The target was large ribosomal subunit protein uL23 from Boreoeutheria: MFRRQKEKTGLEALYLGNSKWKSAPRRNKLDHYAIIKFPLTTESAMKKIEDNNTLVFIVDVQANKHQITQAVKKLYDMDVAKVNTLIRPDEEKQAYVQLAPDYDALDVANKIGII

The starting binder was an antibody Fv (numbered sequentially along each chain, with heavy and light residues prefixed H: and L: and target residues unprefixed): VH: QVQLPESGPRLVKPSETLSLTCSVSGELVDIGNTLYTWIRQHPGKGLEWIGNIGALDFTNYSPSLKTRLTISIDTSKNQFYLRLNSATAADTAVYYCARIKNKFGRGSSSNRKEIVWGQGTTVTVSS VL: DIVMTQSPLSLPVTPGEPASISCRSSQSLRLRRGNNYLDWYLQKPGQSPQLLIYLASNRSSGVPDRFSGSGSGTYFTLKISRVEAEDVGVYYCMQSLRRPYTFGQGTKVEIK

Predicted structure:
Amino acid sequence: MFRRQKEKTGLEALYLGNSKWKSAPRRNKLDHYAIIKFPLTTESAMKKIEDNNTLVFIVDVQANKHQITQAVKKLYDMDVAKVNTLIRPDEEKQAYVQLAPDYDALDVANKIGII
Amino acid sequence: QVQLPESGPRLVKPSETLSLTCSVSGELVDIGNTLYTWIRQHPGKGLEWIGNIGALDFTNYSPSLKTRLTISIDTSKNQFYLRLNSATAADTAVYYCARIKNKFGRGSSSNRKEIVWGQGTTVTVSS
Amino acid sequence: DIVMTQSPLSLPVTPGEPASISCRSSQSLRLRRGNNYLDWYLQKPGQSPQLLIYLASNRSSGVPDRFSGSGSGTYFTLKISRVEAEDVGVYYCMQSLRRPYTFGQGTKVEIK
Repeated sequence: MFRRQKEKTGLEALYLGNSKWKSAPRRNKLDHYAIIKFPLTTESAMKKIEDNNTLVFIVDVQANKHQITQAVKKLYDMDVAKVNTLIRPDEEKQAYVQLAPDYDALDVANKIGII
Repeated sequence: QVQLPESGPRLVKPSETLSLTCSVSGELVDIGNTLYTWIRQHPGKGLEWIGNIGALDFTNYSPSLKTRLTISIDTSKNQFYLRLNSATAADTAVYYCARIKNKFGRGSSSNRKEIVWGQGTTVTVSS
Repeated sequence: DIVMTQSPLSLPVTPGEPASISCRSSQSLRLRRGNNYLDWYLQKPGQSPQLLIYLASNRSSGVPDRFSGSGSGTYFTLKISRVEAEDVGVYYCMQSLRRPYTFGQGTKVEIK
């Protein structure tokens, strides 16, 4: 088996099998998907799409704005102008992802299936 | 060349679950800007959108079917699925899977839509 | 739900002549940036549907330029400038603005 195949399965690290260990990195395991949990489609979230060119997501509470920006770019292949976050009463992190001016958030929301 | 063959039982008894598989070949299932969609066509009638699944396993269902409907995806098998519980004769139709890719261009109006349809599979619900 | 109404439902045509199909929606399909979320599909006999026009006026890849779409808001038209025998089938409009996405009843185009 080529060594290249192991690298293709992710960020291969050490193997620790009791002196023969293996790293099974959680290849992206979803590093980007783990950051972005799901979009919000509440009435208030829909107003952000319409009025502020902004998509609203629930994200990993540990994620910073840069990580959220990169995750959205990779997940949806689009440019982000700005991210704001808040912590909800239920301790989830909510992200307001404003799209770059040359994107229309309504159009994007329709095309990715959240409206 | 991308193809989306549908498979599953062609005859379903009333009250049983209608289960279909769409196998994606010629490309990997992509959960980004792609919608994996089910559409059906009743005998002698027009097309009806059933639902889709997109990024983050986000699903959208036709309200008339929502209570009986599950759409899911398995990226490791490169497949997505339709389950429709409690089938009735009214569910007799040709079922199509489709995948829709939307591409965003630079500039506010530059968009392209690409869609690939399966060949369709006829499902009959009768006693 | 947005209701889509096509006219006519049956359209016998002579090859070489133009054809026109209209589609009316119960609500505007236009977003604030001008896009109209209206698609046209053709289902040829025995085949799966194929996309002809998206966003009211954009031809899908590989679609001949004799097909054109126009319209805005609640009224849309598909035109075939010179019908060919291969154009027979059922034409559907579909709105893709709001769930559930809905189709018109279809217009059967056939050679008379």

Binding was never measured, and all structures and outcomes described here are computational predictions.

## Mutant 1

Versus the starting design, the H:Gly32Ser/H:Leu56Glu/L:Leu97Gln mutant was predicted to be by far the weaker binder, and it was discarded. H:Gly32 had grazed Leu75 and Tyr76, H:Leu56 had rested against Phe38 and Leu75, and the L:Leu97 backbone had hydrogen-bonded to Asn110. The mutant could not be placed reliably on the target, so its contacts were unknown. A carboxylate in the hydrophobic surroundings of H:56 was a plausible but unproven cause.

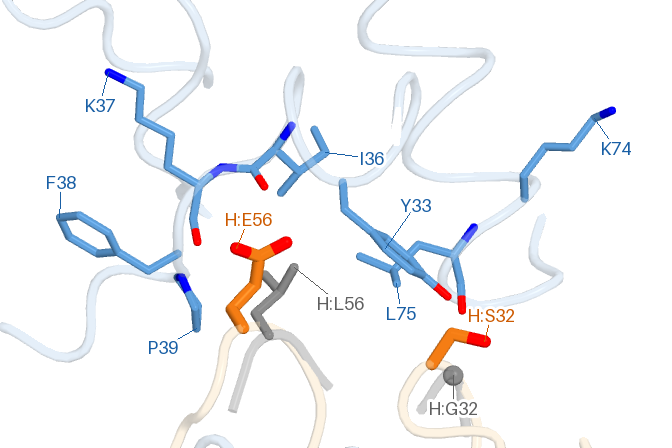
H:Leu56Glu and H:Gly32Ser laid onto the earlier pose near Tyr33, Phe38 and Leu75, with old side chains gray, new ones orange and target residues blue. The close-ups each come from a single predicted structure, whose polar contacts are dashed; the text counts only contacts that most of the models share.

## Mutant 2

H:Leu56Val/L:Tyr37Asn, compared with the running best, produced tighter predicted binding and was carried forward. The binder shifted, and H:Val56 lay against Lys37 instead of Phe38 and Leu75. L:Tyr37 had contacted Asp107 and Asn110, hydrogen-bonding to the former, whereas the smaller asparagine bonded to Lys111. New hydrogen bonds also joined H:Asn33 and L:Arg99 to the backbones of Leu75 and Gly113, respectively, so the benefit may have come from the overall repositioning.

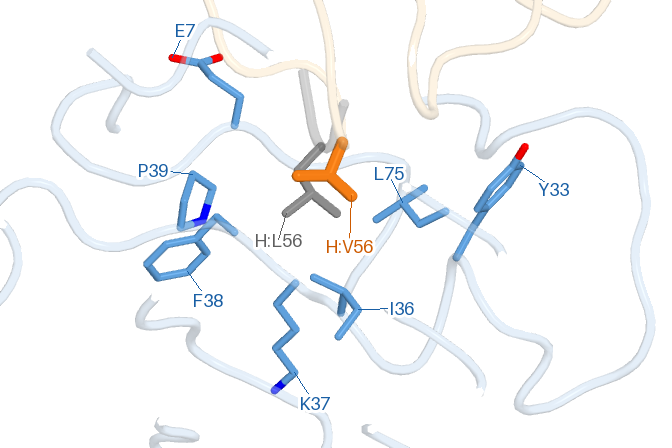
H:Leu56Val near Lys37, Phe38 and Leu75, with the old binder laid onto the new pose.

## Mutant 3

The H:Gly32Pro/H:Val56Phe/L:Leu31Ile mutant was predicted to bind the target better and became the running best. Where valine had reached only Lys37, H:Phe56 spread across Ile36, Lys37, Phe38, Pro39, Phe57 and Ile114. H:Pro32 settled against Leu75, while L:Ile31 kept Asp107 but lost Leu106. The pose moved again, adding a backbone hydrogen bond between H:Ala55 and Ile112. Covering a largely hydrophobic patch with an aromatic ring probably helped, although that mutation was not tested alone.

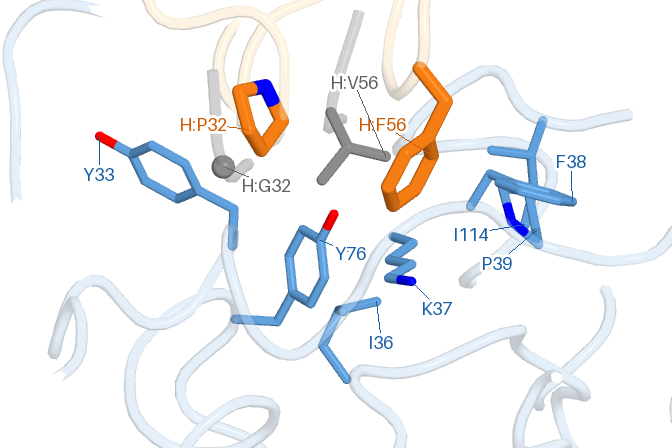
H:Val56Phe and H:Gly32Pro with Tyr33, Ile36 to Pro39, Tyr76 and Ile114.

## Mutant 4

The computed binding outcome for H:Leu35Gln/L:Arg32His, relative to the running best, was a large loss, and neither mutation was kept. H:Gln35 replaced nonpolar packing against Ile112 with a hydrogen bond to its backbone. L:His32 only grazed Glu50 and Asp104, both hydrogen-bond partners of the arginine, and the shifted pose broke the bond from L:Ser96 to Asn110. Burying a polar amide may have cost more than its new bond repaid.

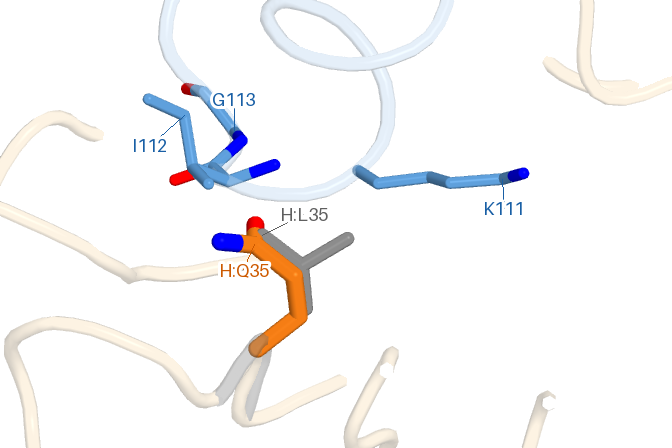
H:Leu35Gln near Lys111, Ile112 and Gly113, with the old binder laid onto the new pose.

## Mutant 5

H:Asn33Lys was predicted to strengthen binding and was retained. The asparagine had only brushed Leu75 and Tyr76, whereas the lysine packed against Leu75. No salt bridge appeared, which suggested that the long aliphatic stem of lysine mattered more than its charge. The improvement came despite a lost hydrogen bond between L:Arg33 and the Tyr103 backbone.

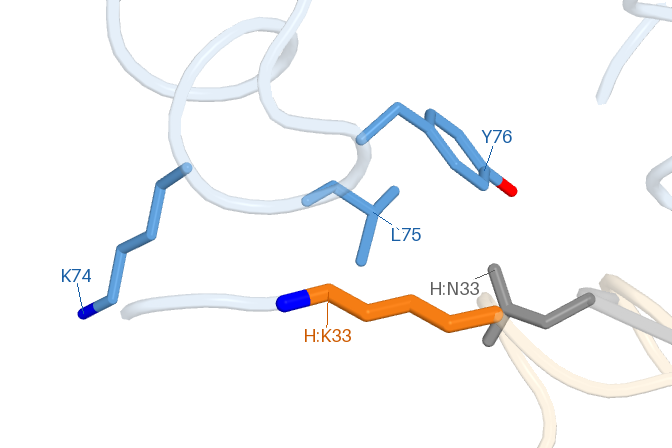
H:Asn33Lys beside Lys74, Leu75 and Tyr76.

## Mutant 6

Versus the running best, the H:Asn102Phe/H:Ser108Pro mutant was modelled as an about equally good binder and was not adopted. H:Phe102 still lay against Lys111 but lacked the asparagine's hydrogen bond to its backbone, and H:Pro108 gave up a marginal contact with Asp102. Elsewhere, L:Leu97 gained a bond to Asn110 while H:Asn60 lost one to Gly113, so the changes may have offset one another.

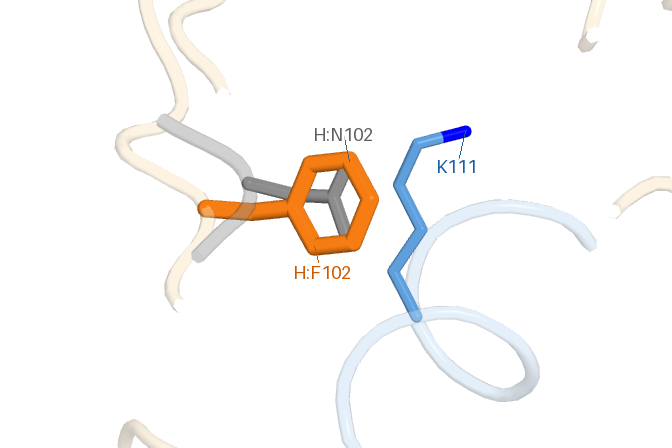
H:Asn102Phe beside Lys111.

## Mutant 7

H:Pro32Thr produced roughly equivalent predicted binding, and the running best kept its proline. That ring had packed against Tyr33 and Leu75, while threonine instead met Leu11 and hydrogen-bonded through its backbone to Tyr76. One set of contacts apparently substituted for the other.

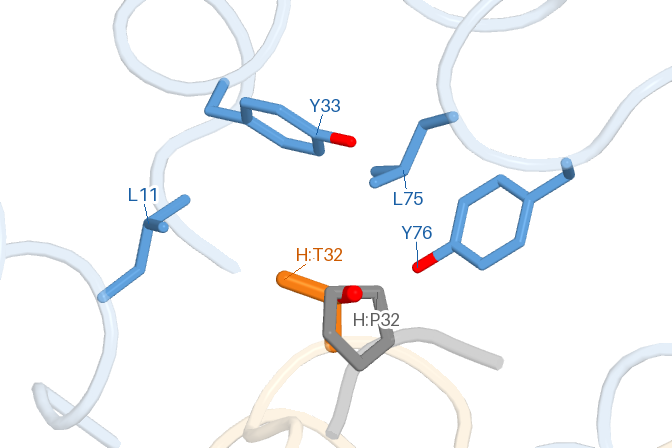
H:Pro32Thr among Leu11, Tyr33, Leu75 and Tyr76.

## Mutant 8

The H:Asp57Pro/H:Phe104Tyr mutant was predicted to bind the target far worse than the running best and was rejected. H:Phe104 had nestled among Met78, Tyr103, Val108, Lys111 and Ile112. Tyrosine kept only Tyr103 and Val108 while adding a hydrogen bond to Asp107, suggesting that its hydroxyl suited this mostly nonpolar pocket poorly. Neither residue at H:57 made lasting target contact, but proline could also have distorted the loop carrying H:Phe56.

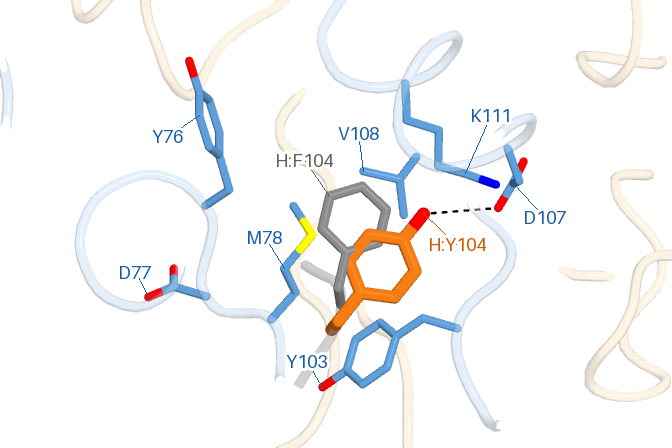
H:Phe104Tyr among Met78, Tyr103, Asp107, Val108 and Lys111.

## Mutant 9

The computed binding outcome for H:Arg106Asn was essentially neutral, and the running best stood. Arginine had made only glancing contact with Asp79 and Tyr103, and asparagine just reached Tyr103, so there was probably little to lose.

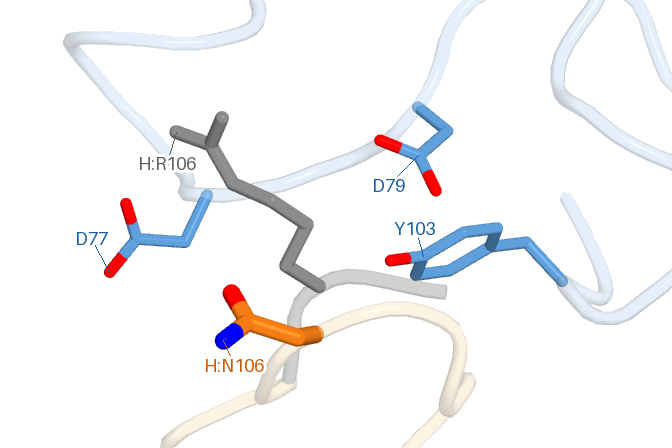
H:Arg106Asn near Asp77, Asp79 and Tyr103.

## Mutant 10

H:Phe58Val/H:Asn111Ser was expected to leave binding about unchanged and was not kept. H:Phe58 had rested on Pro39 and Ile114, and valine retained Ile114 while exchanging Pro39 for Phe2 and Gly113. H:Ser111 lost only faint contacts with Asp107 and Lys111. A smaller hydrophobic side chain seemed sufficient at H:58.

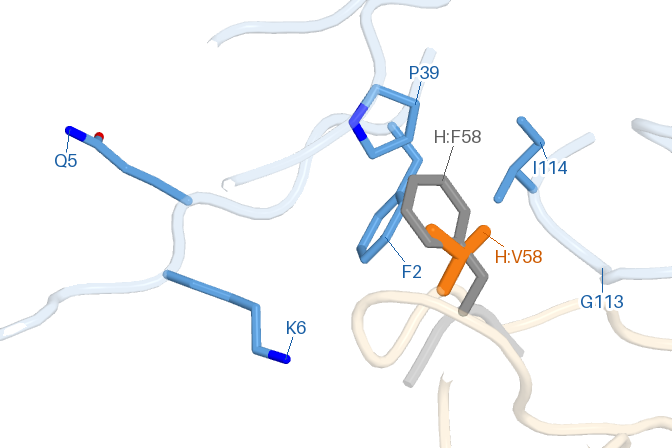
H:Phe58Val near Phe2, Pro39, Gly113 and Ile114.

## Mutant 11

Versus the running best, the H:Gly107Tyr/H:Ser109Leu mutant was predicted to be the weaker binder and was dropped. H:Gly107 had brushed Asp102, and neither H:Ser109 nor the new residues engaged the target consistently. The contacts did not explain the loss, though bulkier residues might have altered the shape of CDR-H3.

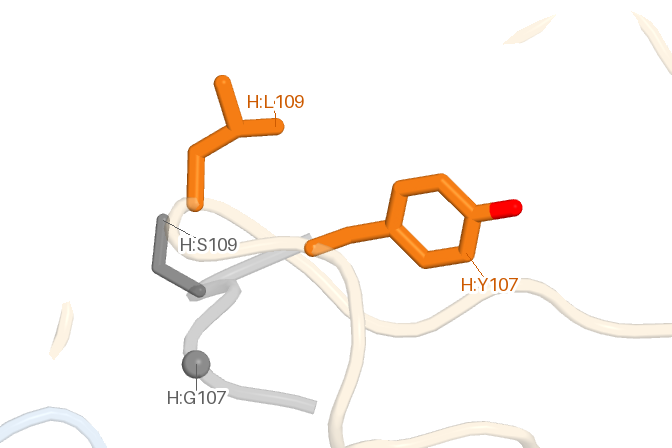
H:Gly107Tyr and H:Ser109Leu, with the old binder laid onto the new pose and no target residue close enough to draw.

## Mutant 12

H:Gly54Tyr/L:Arg33His/L:Arg99Gly, compared with the running best, produced much looser predicted binding and was discarded. L:Gly99 lost the arginine's hydrogen bonds to Asn110 and Ile115, and L:His33 met Asp104 instead of Pro101, Asp102 and Tyr103. H:Tyr54 pressed against Ile112 and Gly113, where glycine had scarcely reached the target. The binder moved, losing hydrogen bonds from H:Ala55, H:Asn60 and L:Asn37. Crowding at H:54 and removal of the L:99 side chain were both plausible causes.

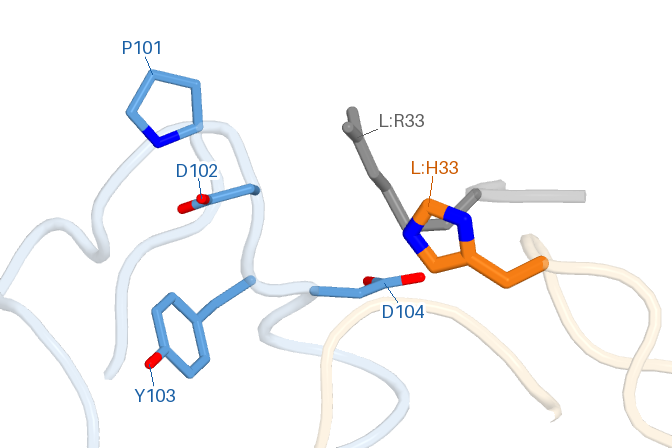
L:Arg33His beside Pro101, Asp102, Tyr103 and Asp104.

## Mutant 13

The H:Phe58Val/L:Ile31Thr mutant was predicted to bind the target about as well as the running best, which was retained. Valine again held Ile114 and traded Pro39 for Gly113, while L:Thr31 lay against Asp107 as isoleucine had. Preserved packing may explain the tolerance, even though L:Arg32 lost its hydrogen bond to Asn53.

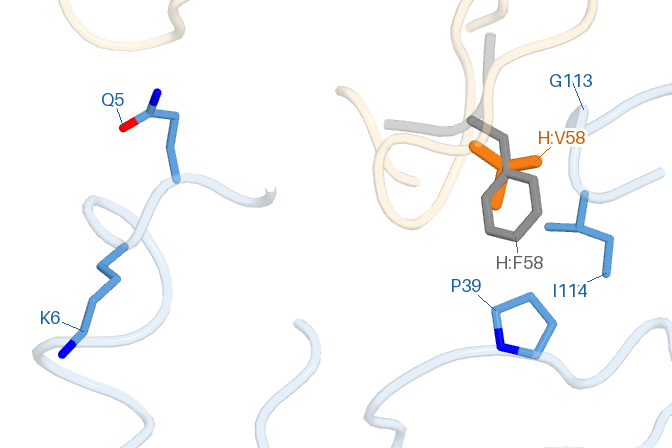
H:Phe58Val near Pro39, Gly113 and Ile114.

## Mutant 14

The computed binding outcome for H:Ala55Ser/L:Arg33Thr was a gain, and this mutant became the running best. H:Ser55 preserved the alanine's packing and backbone bond with Ile112 and added a hydrogen bond to Tyr76. L:Thr33 lost the arginine's bond to Pro101 but extended its packing from Asp102 and Tyr103 to Asp104. The H:Gly107 backbone also bonded to Asp102, while H:Phe56 lost contact with Phe57. Either small hydroxyl-bearing residue could have improved the fit.

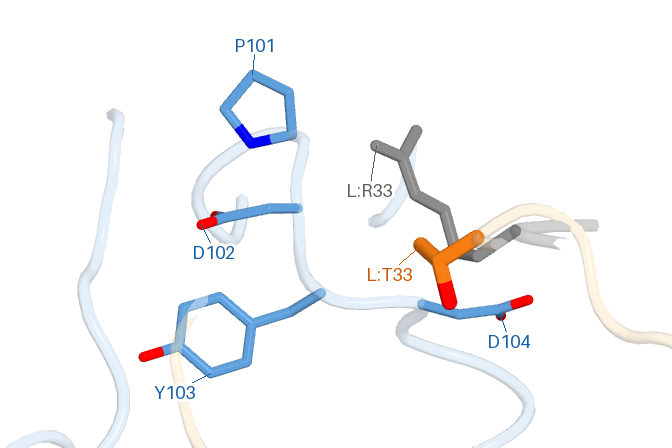
L:Arg33Thr beside Pro101, Asp102, Tyr103 and Asp104.

## Mutant 15

H:Gly54Asp/H:Phe104Met was predicted to weaken binding greatly and was rejected. Methionine kept Tyr103, Val108 and Lys111 but, like tyrosine earlier, lost Met78 and Ile112. H:Asp54 pressed against Gly113, and in the shifted pose H:Ser55 lost its Tyr76 bond and Ile112 packing. The result fitted a need for glycine at H:54, phenylalanine at H:104, or both.

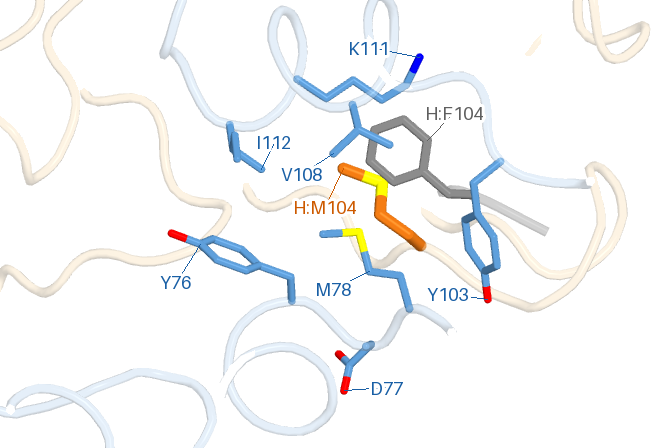
H:Phe104Met among Met78, Tyr103, Val108, Lys111 and Ile112.

## Mutant 16

Versus the running best, the H:Arg106Ser/L:Ile31Thr mutant was modelled as a comparable binder and was not adopted. H:Arg106 had by then formed a salt bridge with Asp79, whereas serine only skimmed Asp102 and Tyr103. L:Thr31 kept Asp107 but lost Asp104. The salt bridge apparently contributed little, as is common when water competes for both charges.

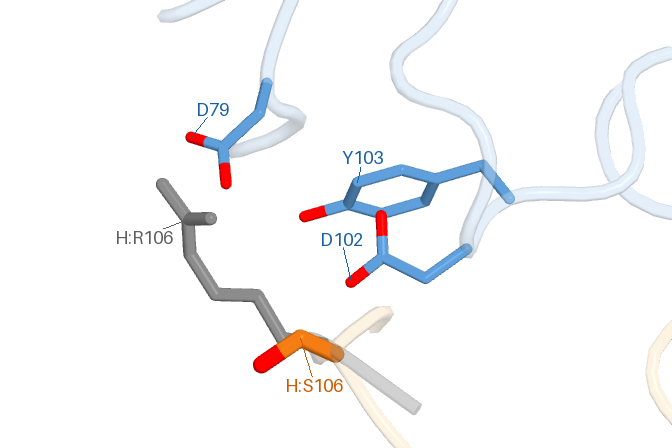
H:Arg106Ser near Asp79, Asp102 and Tyr103.

## Mutant 17

L:Arg32His/L:Leu97Ile produced predicted binding similar to that of the running best, which stayed in place. Histidine lost the arginine's hydrogen bond to Asn53 but kept its backbone bond to Asp104, adding packing and another bond there. Both residues at L:97 merely grazed Asn110. This tolerance of histidine pointed toward H:Leu35Gln as the liability in mutant 4, although the surrounding sequence differed.

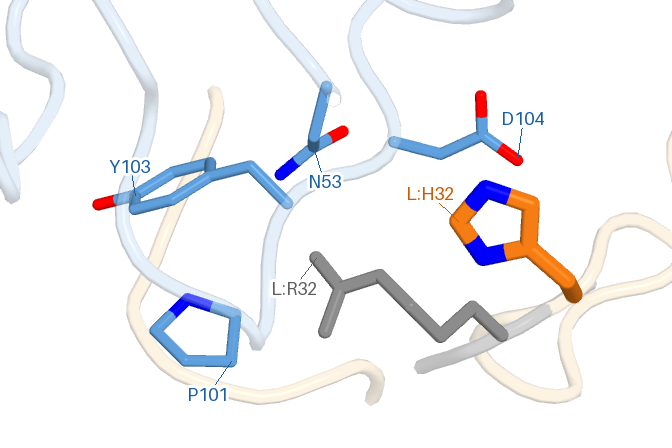
L:Arg32His near Asn53, Pro101, Tyr103 and Asp104.

## The resulting design

Mutant 14 was the best overall and was predicted to bind far better than the starting design. It carried H:Gly32Pro/H:Asn33Lys/H:Ala55Ser/H:Leu56Phe and L:Leu31Ile/L:Arg33Thr/L:Tyr37Asn, and its interface was modelled with confidence.

Its sequence was: VH: QVQLPESGPRLVKPSETLSLTCSVSGELVDIPKTLYTWIRQHPGKGLEWIGNIGSFDFTNYSPSLKTRLTISIDTSKNQFYLRLNSATAADTAVYYCARIKNKFGRGSSSNRKEIVWGQGTTVTVSS VL: DIVMTQSPLSLPVTPGEPASISCRSSQSLRIRTGNNNLDWYLQKPGQSPQLLIYLASNRSSGVPDRFSGSGSGTYFTLKISRVEAEDVGVYYCMQSLRRPYTFGQGTKVEIK

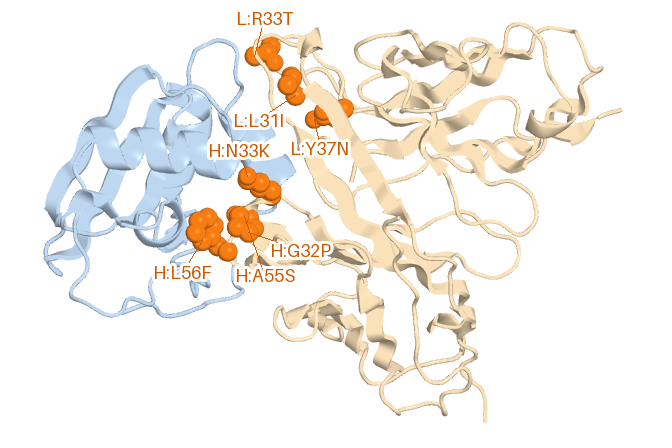
The whole final complex, with the target pale blue, the binder pale orange and side chains that differ from the start as orange spheres.

The predictions favored a binder that covered two largely hydrophobic sites with phenylalanine: H:56 against Ile36 to Pro39 and Leu75, and H:104 among Met78, Tyr103, Val108, Lys111 and Ile112. Around these, they favored leucine at H:35, glycine at H:54 and a serine at H:55 able to reach Tyr76. Lysine at H:33 was the only improvement isolated by a single mutation, although its Leu75 contact was not evident in the final complex.

The favored light chain supplied mostly polar contacts, with L:Thr33 against Asp102 to Asp104, L:Asn37 bonding to Asp107 and Lys111, and L:Ser96, L:Arg99 and L:Tyr101 converging on Asn110. There was latitude for proline or threonine at H:32, phenylalanine or valine at H:58, isoleucine or threonine at L:31, and several polar residues at H:106.

The predictions disfavored designs with an acidic residue at H:56, glutamine at H:35, a larger residue at H:54, proline at H:57, tyrosine or methionine at H:104, bulk at H:107 and H:109, or glycine at L:99. Each of these was tried alongside other mutations, so the individual cautions remained inferences.